Q: What surface does this nanobody cover on its target, the SecDF P1 head subdomain domain-containing protein from Tsukamurella?

Target: MGRRSVRVLGVAAMIAAATATTAYQGVAHGEPVTAPQVPQVRLVTSAVPTTPEQCQKGGPAATEPARICDTAGRFLYAVAPSVTRTPVKRASAFLPQNQNRWAVTLELADPDAKAVADLTARNVGKRIAIVIGGRVVSAPTVADRITGGRLLVTGDFDEKSAKDLAHRLQPS

Starting nanobody: QLQLVESGGGLVQAGGSMRLSCAASRNIIDYLMGWHRQAPGKQRELVAKILKRYIKYADSVKGRFTISRDNTKNTVYLQMNSLKVEDTAVYYCAAEDTNEPIEYWGQGTQVTVSS

Co-folded model of the target and the binder:
């Protein structure tokens, strides 16, 4: 079985804000209230097996080529700069017909939808990576040009993990 | 875990035709399926690949070879027409998972084109 062993772990970027008074007291801890995560769509130029221990901390810049692990730390993807730049219009979790794994549909903002359509038209038969929270959550092979601004994110999702992912991507 | 078994190879005269089959051990709808070949003393090369409606051929076989698939039978075919001596090679079925970069290979089937 060639399963996508992607687990959506909602590891939001932790911004440790120090609560400063007239004396330096320390660093405020906890997850900040965050803007929706921005999904990146990046052409894959290579992929190699790896381990979780070899995966780098911190997210690479979306505007530069990068090497990004999948969420399980099983593959390291060399990727081109992202063609997307903005939060999605909508993210929705659903259970595809005749399947027992959940998926997430992303409705892209219009400029990103055009960029993805252009990317996929030029790269049919090649792999793209969908990067969320600094990890590759899905790396599908492009079967056809993607039009209409909708991306299907598939993986080893159950209902909870798909809904959690959609929530992190949903604009307020 | 995905197993691929090629069949249909053998000896054929130049100008003849032959059809190769690749039986997969399970559903292939989510795989980029392909045929590769390796002639004696040469590197393995792509012949054709297919994913849904996307099909690509090596330049050397365009117009002569046709790749197809039957998802209900988990089988990929290579129809080879107008065969040439230089098509002599071991032909391998390959599958790449469309969701993870994992490849699977068959054991190969010999095709020999005699003049």
């Amino acid at each position: 079985m060639g399963r996508r062993s992607v687990r959506v772990l909602g590891v939001a970027a932790m911004i440790a804000a120090a609560t400063a008074t007239t004396a330096y007291q320390g660093v405020a801890h906890g997850e900040p209230v965050t803007a929706p995560q921005v999904p990146q769509v990046r052409l894959v130029t290579s992929a190699v097996p790896t381990t979780p221990e070899q995966c780098q901390k911190g997210g690479p810049a979306a505007t530069e080529p990068a090497r990004i692990c999948d969420t399980a730390g099983r593959f390291l993807y060399a990727v081109a700069p992202s063609v997307t730049r903005t939060p999605v219009k909508r993210a929705s979790a659903f259970l595809p017909q005749n399947q027992n794994r959940w998926a997430v549909t992303l409705e892209l903002a219009d400029p990103d939808a055009k960029a993805v359509a252009d990317l996929t038209a030029r790269n049919v038969g090649k792999r793209i990576a969908i990067v969320i929270g600094g990890r590759v959550v899905s790396a599908p092979t492009v079967a056809d040009r993607i039009t209409g601004g909708r991306l299907l994110v598939t993986g080893d999702f159950d209902e909870k993990s798909a809904k959690d992912l959609a929530h992190r991507l949903q604009p307020s | 875990q995905l197993q691929l078994v090629e069949s249909g190879g053998g000896l054929v005269q130049a100008g003849g035709s032959m059809r190769l089959s690749c039986a997969a051990s399970r559903n292939i709808i989510d795989y980029l399926m392909g045929w590769h070949r390796q002639a004696p003393g040469k590197q393995r090369e792509l012949v054709a690949k297919i994913l849904k409606r996307y099909i690509k051929y090596a330049d050397s076989v365009k117009g002569r070879f046709t790749i197809s698939r039957d998802n209900t039978k988990n089988t990929v075919y290579l129809q080879m027409n107008s065969l040439k001596v230089e098509d002599t090679a071991v032909y391998y079925c390959a599958a790449e998972d469309t969701n993870e970069p994992i490849e699977y290979w068959g054991q190969g089937t010999q095709v020999t084109v005699s003049s």

A: Mostly loops, including target residues Val124 to Arg127 and Ala139 to Asp144, plus strand residues Ala47, Phe75 and Tyr77. Numbering is sequential along each chain, not an antibody scheme. All structures and binding outcomes here come from computation, not measurement.

Q: In the binder's CDR3, Glu100 forms a salt bridge with target Arg74 and contacts Arg4, Ser5, Phe75 and Arg127. Will the target be bound less tightly after Glu100Arg?

A: Yes, less tightly in the prediction, so the start remains the current lead. The binder shifts, and Arg100 pairs with target Asp156 but sits near Arg74, probably trading attraction for repulsion.

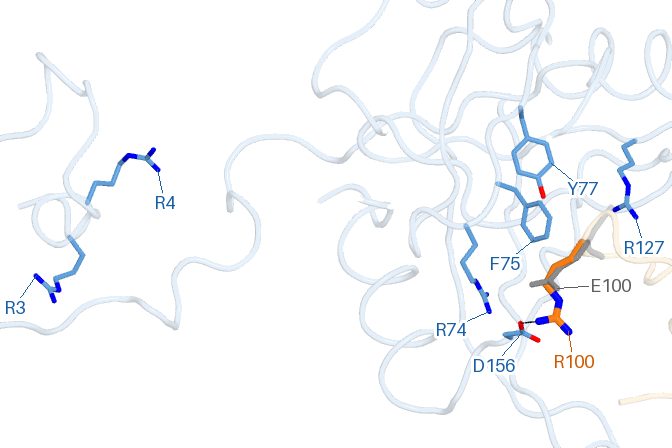
Glu100Arg, old side chain gray and new orange, with target Arg3, Arg4, Arg74, Phe75, Tyr77, Arg127 and Asp156 in blue. Here and below, any dashes link polar atoms that lie close in one sampled model; the text follows the consensus of the predictions, so the two can differ.

Q: Binder Pro101 rests against target Ala47, Phe75 and Tyr77. Any binding benefit from Pro101Gly?

A: None. It's a large predicted liability. No reliable binding arrangement emerges; glycine probably loosens the loop and removes a ring suited to this aromatic patch.

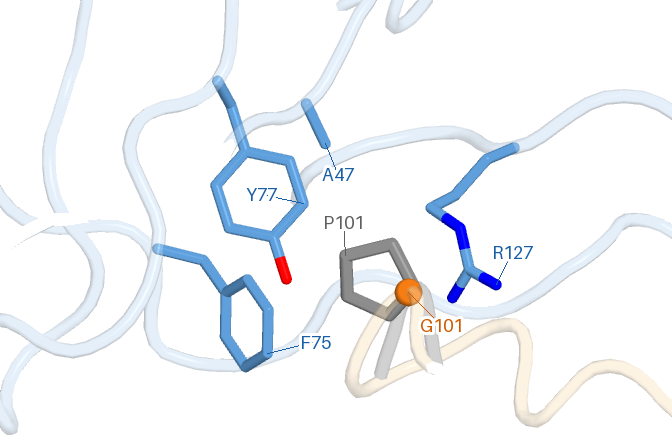
Pro101Gly laid onto the earlier pose, with target Ala47, Phe75, Tyr77 and Arg127.

Q: Binder Asp30, in CDR1, has no steady contact, Asn99 grazes target Arg127 and Ala139, and Glu100 pairs with target Arg74. Would a design with Asp30Glu, Asn99Trp and Glu100Arg bind weaker or stronger?

A: Stronger, the model predicts, and it becomes the current lead. In a shifted pose, Trp99 lies against target Thr154, Gly155 and Asp156 and bonds backbone to backbone with Ala139. Glu30 has no steady partner, and Arg100 keeps only the backbone hydrogen bond to target Arg127. Tryptophan's broad ring plausibly helps, but its effect isn't isolated.

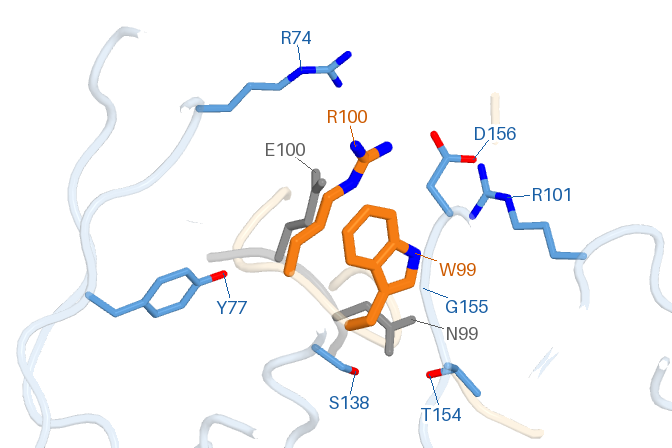
Asn99Trp and Glu100Arg with target Arg74, Tyr77, Arg101, Ser138 and Thr154 to Asp156.

Q: Binder Thr98 now brushes target Pro140 and Thr154, while Ile102 leans on target Phe75. Will binding be less tight after Thr98Ser and Ile102Arg?

A: No, it's predicted to be tighter, and both replacements carry forward. Ser98 lightly touches target Arg127, Ala139 to Thr141, and Thr154, while Arg102 only skims Phe75. These faint contacts don't explain the gain.

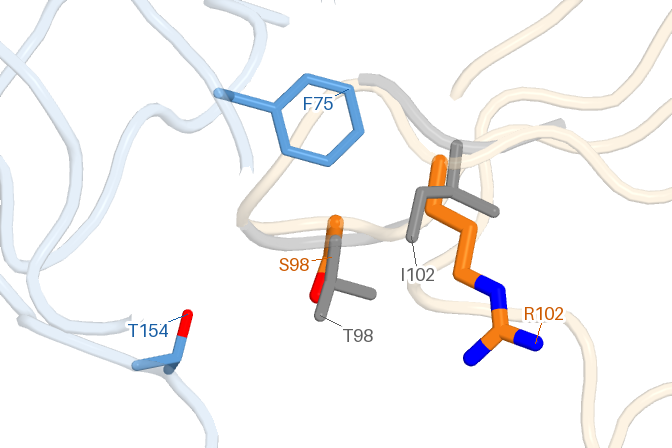
Thr98Ser and Ile102Arg with target Phe75 and Thr154.

Q: Binder Tyr54, in CDR2, covers target Val124, Gly125 and Ala143, and Arg102 skims target Phe75. Any benefit from Tyr54Ile with Arg102Leu?

A: None. Predicted binding is far worse, and the binder can't be placed confidently. Losing tyrosine's flat ring may be responsible, though either replacement could contribute.

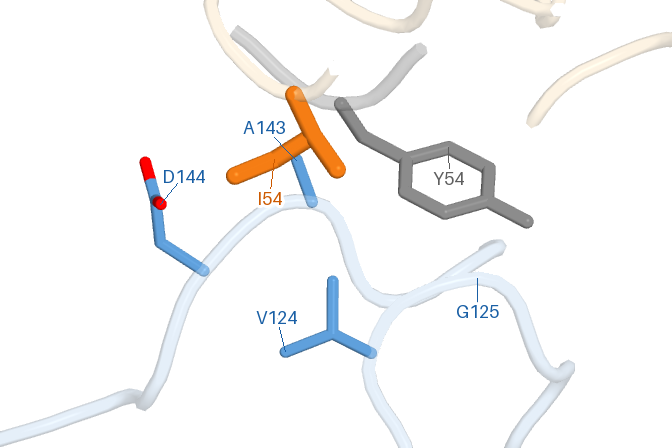
Tyr54Ile with target Val124, Gly125, Ala143 and Asp144.

Q: Binder Leu32 grazes target Thr141; Trp99 contacts target Ser138, Ala139 and Thr154 to Asp156; Arg100 bonds to target Arg127, close to Arg74. Would Leu32Arg, Trp99Asn and Arg100Glu together bind weaker than the current lead, or stronger?

A: Much weaker, by prediction, with no dependable pose. Removing the large ring or adding charge at position 32 could each hurt, but the effects can't be separated.

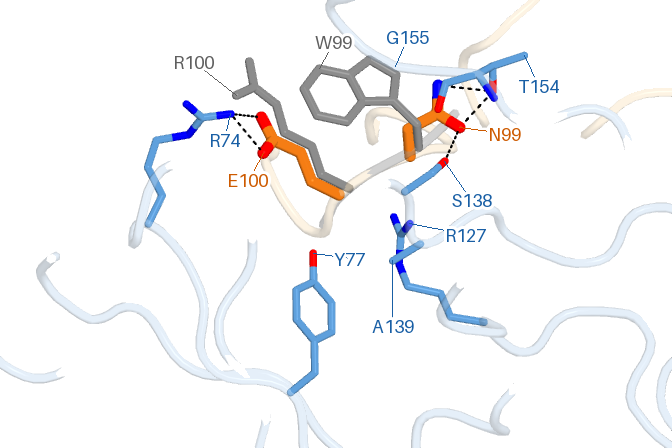
Trp99Asn and Arg100Glu with target Arg74, Tyr77, Arg127, Ser138, Ala139, Thr154 and Gly155.

Q: Binder Arg53 only just reaches target Asp144 in the current lead. Will the target be held less tightly after Arg53Lys?

A: No, about equally tightly in the model, and Arg53 stays. Lysine touches Asp144 just as lightly, so either positive side chain seems acceptable.

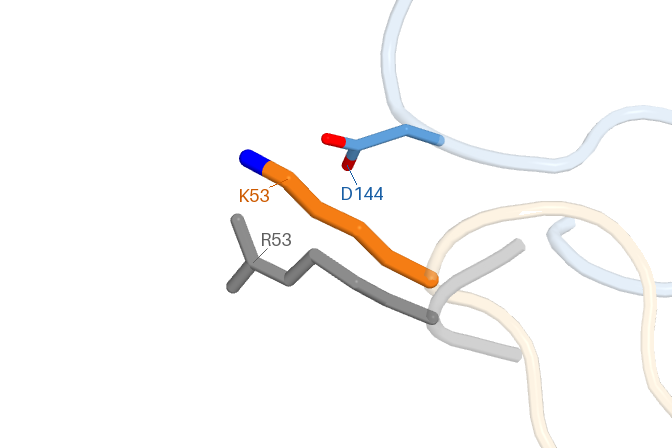
Arg53Lys with target Asp144.

Q: Binder Ser98 has light contacts, including target Arg127 and Thr141, and Arg102 skims target Phe75. Any benefit from Ser98Val with Arg102Ile?

A: None. The pair is a predicted liability. Val98's backbone bonds to target Arg127 and Thr141, and Ile102 packs against Phe75. But the pose shifts: binder Trp99 loses target Ala139 and Gly155, and binder Lys52 loses Ala143. Those losses may outweigh the local gains.

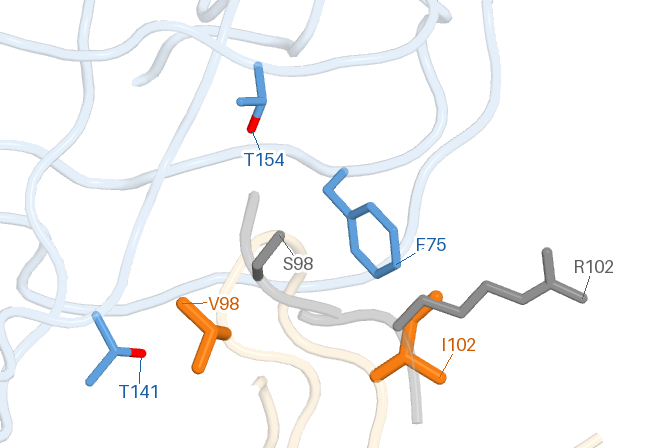
Ser98Val and Arg102Ile with target Phe75, Thr141 and Thr154.

Q: Binder Pro101 sits on target Phe75 and Tyr77. Would the Pro101Asn design bind weaker or stronger?

A: Far weaker is the expectation, and no convincing complex forms in the model. Like glycine, asparagine lacks proline's rigid, nonpolar ring, which this patch appears to favor.

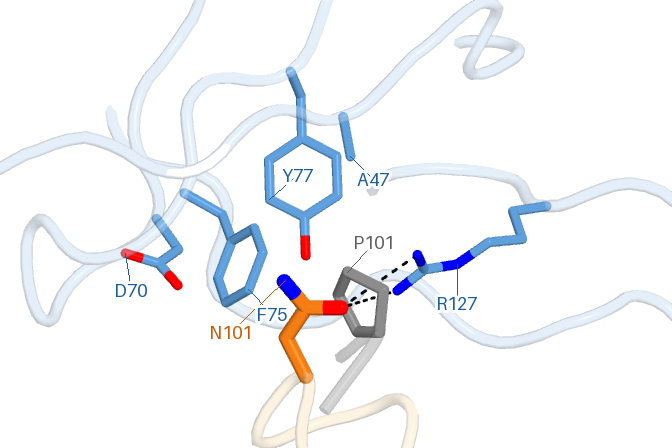
Pro101Asn with target Ala47, Asp70, Phe75, Tyr77 and Arg127.

Q: Binder Tyr54 lies across target Val124, Gly125 and Ala143. Will binding be less tight after Tyr54Arg?

A: Yes, far less tight as computed, with the binder's placement uncertain. A flexible, charged side chain probably suits this largely nonpolar surface poorly.

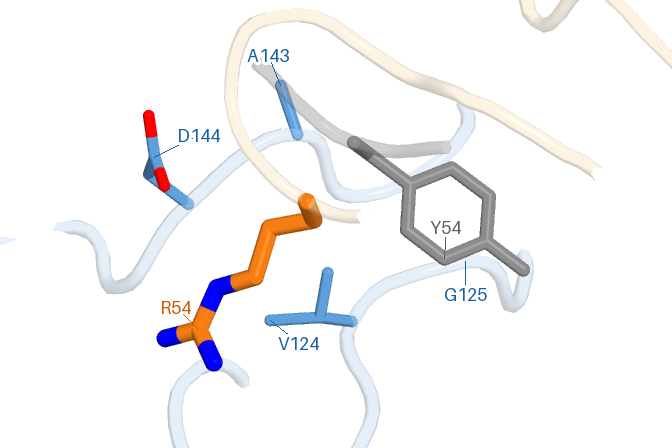
Tyr54Arg with target Val124, Gly125, Ala143 and Asp144.

Q: Binder Leu51 nestles against target Thr141 and Ala143, while Arg102 skims target Phe75. Any benefit from Leu51Tyr with Arg102Asp?

A: None. It's a large predicted loss. Yet Tyr51 keeps leucine's partners, Asp102 pairs with target Arg74 and packs against Phe75, and binder Ser98 gains backbone bonds to target Arg127 and Thr141. The contacts don't account for this result.

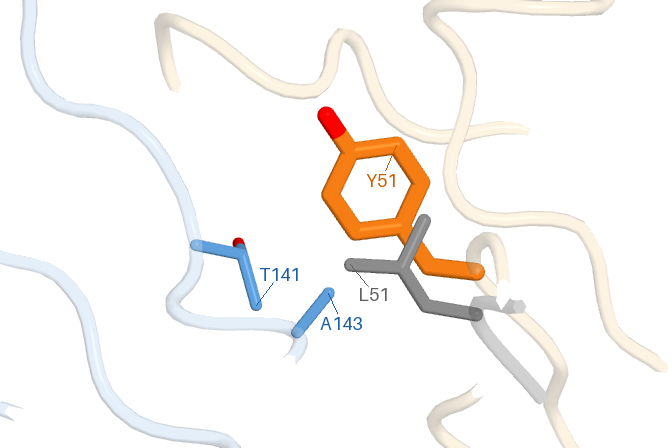
Leu51Tyr with target Thr141 and Ala143.

Q: Binder Asp97 hydrogen-bonds through its backbone to target Arg127. Would the Asp97Glu design bind weaker or stronger?

A: Stronger, as modelled, making it the current lead. That bond persists, binder Ser98 gains backbone bonds to target Arg127 and Thr141, and Trp99 exchanges contact with target Asp156 for target Arg101. The longer side chain may act indirectly, by adjusting how CDR3 sits.

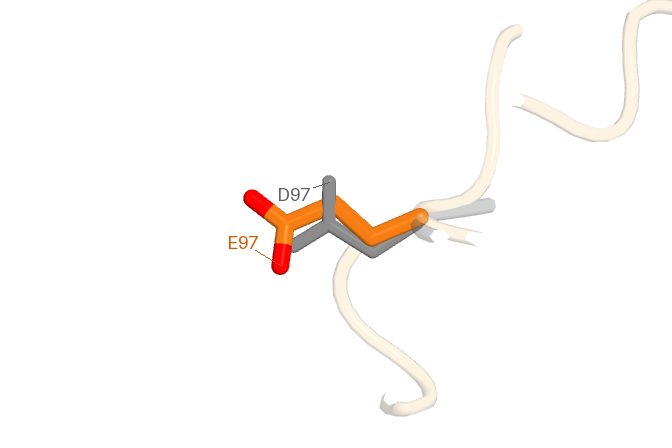
Asp97Glu, with no target residue near enough to draw.

Q: Binder Arg100 now has a salt bridge to target Asp156 and a backbone bond to Arg127. Will the target be bound less tightly after Arg100Gly?

A: Yes, much less tightly, by prediction. The backbone bond survives, but the salt bridge goes and binder Pro101 loses target Arg127. Binder Glu97 nears target Asp156, and binder Arg102 nears target Arg74. These like-charge encounters and a floppier loop may add to the cost.

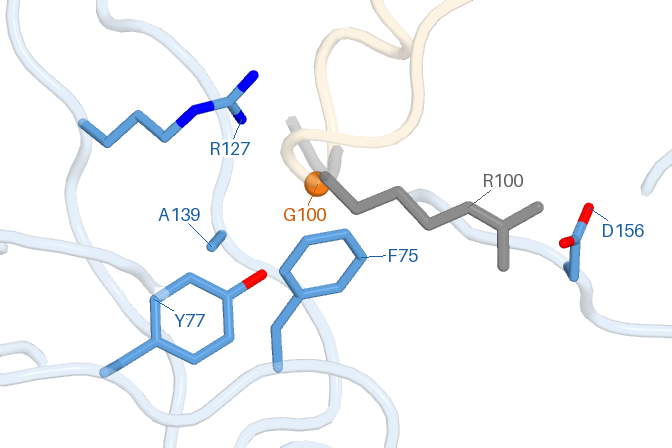
Arg100Gly with target Phe75, Tyr77, Arg127, Ala139 and Asp156.

Q: Binder Glu30 brushes target Gln99 and Thr154; binder Trp99 covers target Arg101, Thr154 and Gly155 and bonds to Ala139. Any benefit from Glu30Ala with Trp99Asn?

A: None. Computed binding falls sharply. Ala30 has no steady contact, and Asn99 retains only the backbone bond to Ala139. Lost ring packing is the likelier cause, though position 30 may matter too.

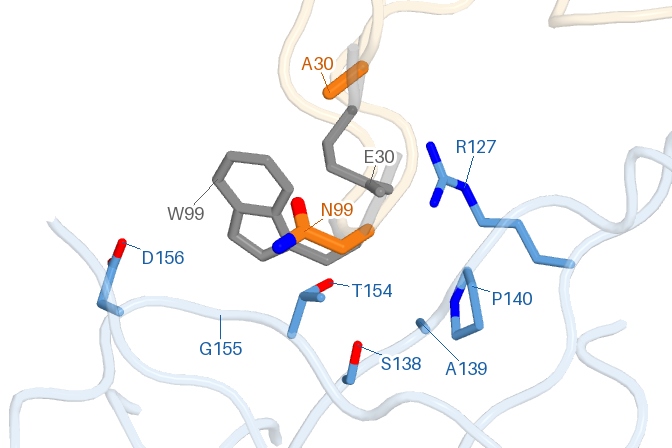
Trp99Asn and Glu30Ala with target Arg127, Ser138 to Pro140, and Thr154 to Asp156.

Q: Binder Glu97 and Arg100 bond to target Arg127, Arg100 also pairs with target Asp156, and Trp99 covers the same patch as before. Would Glu97Pro, Trp99Asn and Arg100Glu together bind weaker or stronger?

A: Far weaker, the prediction says. The pose shifts, and although both backbone bonds to Arg127 remain, the salt bridge disappears and Asn99 merely grazes target Arg127 and Asp156. Backbone bonds alone seem unable to compensate for the lost side-chain contacts.

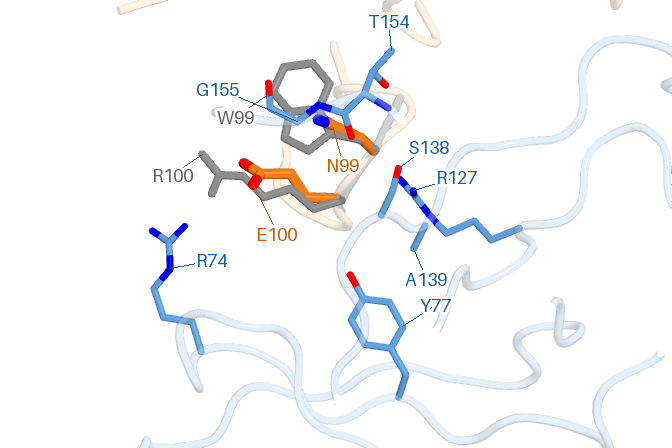
Trp99Asn and Arg100Glu with target Arg74, Tyr77, Arg127, Ser138, Ala139, Thr154 and Gly155.

Q: Binder Tyr54 still spans target Val124, Gly125 and Ala143. Will binding be less tight after Tyr54Met?

A: Yes, less tight in the model. Methionine reaches Val124 and Ala143 but misses Gly125, suggesting that a nonpolar chain only partly substitutes for a flat ring.

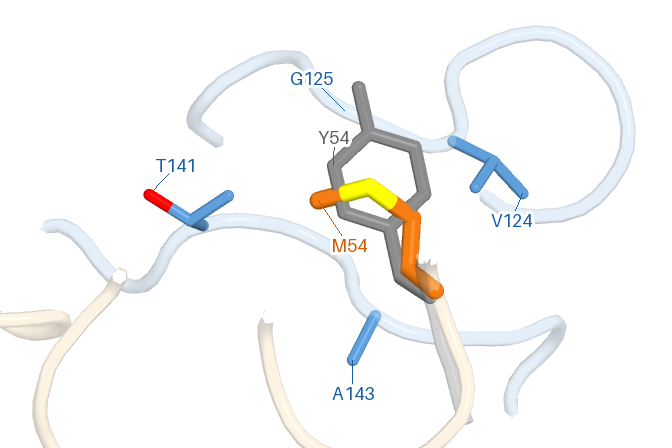
Tyr54Met with target Val124, Gly125, Thr141 and Ala143.

Q: Which design is best overall?

A: The one carrying Asp30Glu, Asp97Glu, Thr98Ser, Asn99Trp, Glu100Arg and Ile102Arg. It has a confidently modelled interface and is predicted to bind far better than the start.

Its sequence: QLQLVESGGGLVQAGGSMRLSCAASRNIIEYLMGWHRQAPGKQRELVAKILKRYIKYADSVKGRFTISRDNTKNTVYLQMNSLKVEDTAVYYCAAEESWRPREYWGQGTQVTVSS

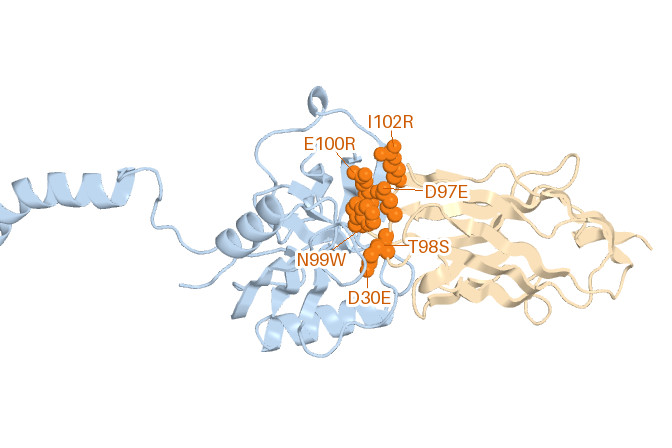
The whole final complex, target pale blue and binder pale orange, with side chains that differ from the start as orange spheres.

Q: What does this target want from a binder?

A: The predictions favor three rings on the binder: Tyr54 over target Val124, Gly125 and Ala143; Pro101 against target Phe75 and Tyr77; and Trp99 against target Arg101, Thr154 and Gly155, though position 99 never changes alone. Target Arg127 is a polar hub, taking a salt bridge from binder Glu96 and backbone bonds from Glu97, Ser98 and Arg100.

Elsewhere on the binder, they favor glutamate over aspartate at 97, Ser98 and Arg102 as a pair, and either arginine or lysine at 53. Position 100 depends on context: arginine loses to glutamate in the starting design, but far outdoes glycine in the remodelled loop, where it pairs with target Asp156.

They argue against giving up those rings, putting glycine at 100 or 101, and combining Tyr51 with Asp102, a design that gains contacts yet has much weaker predicted binding.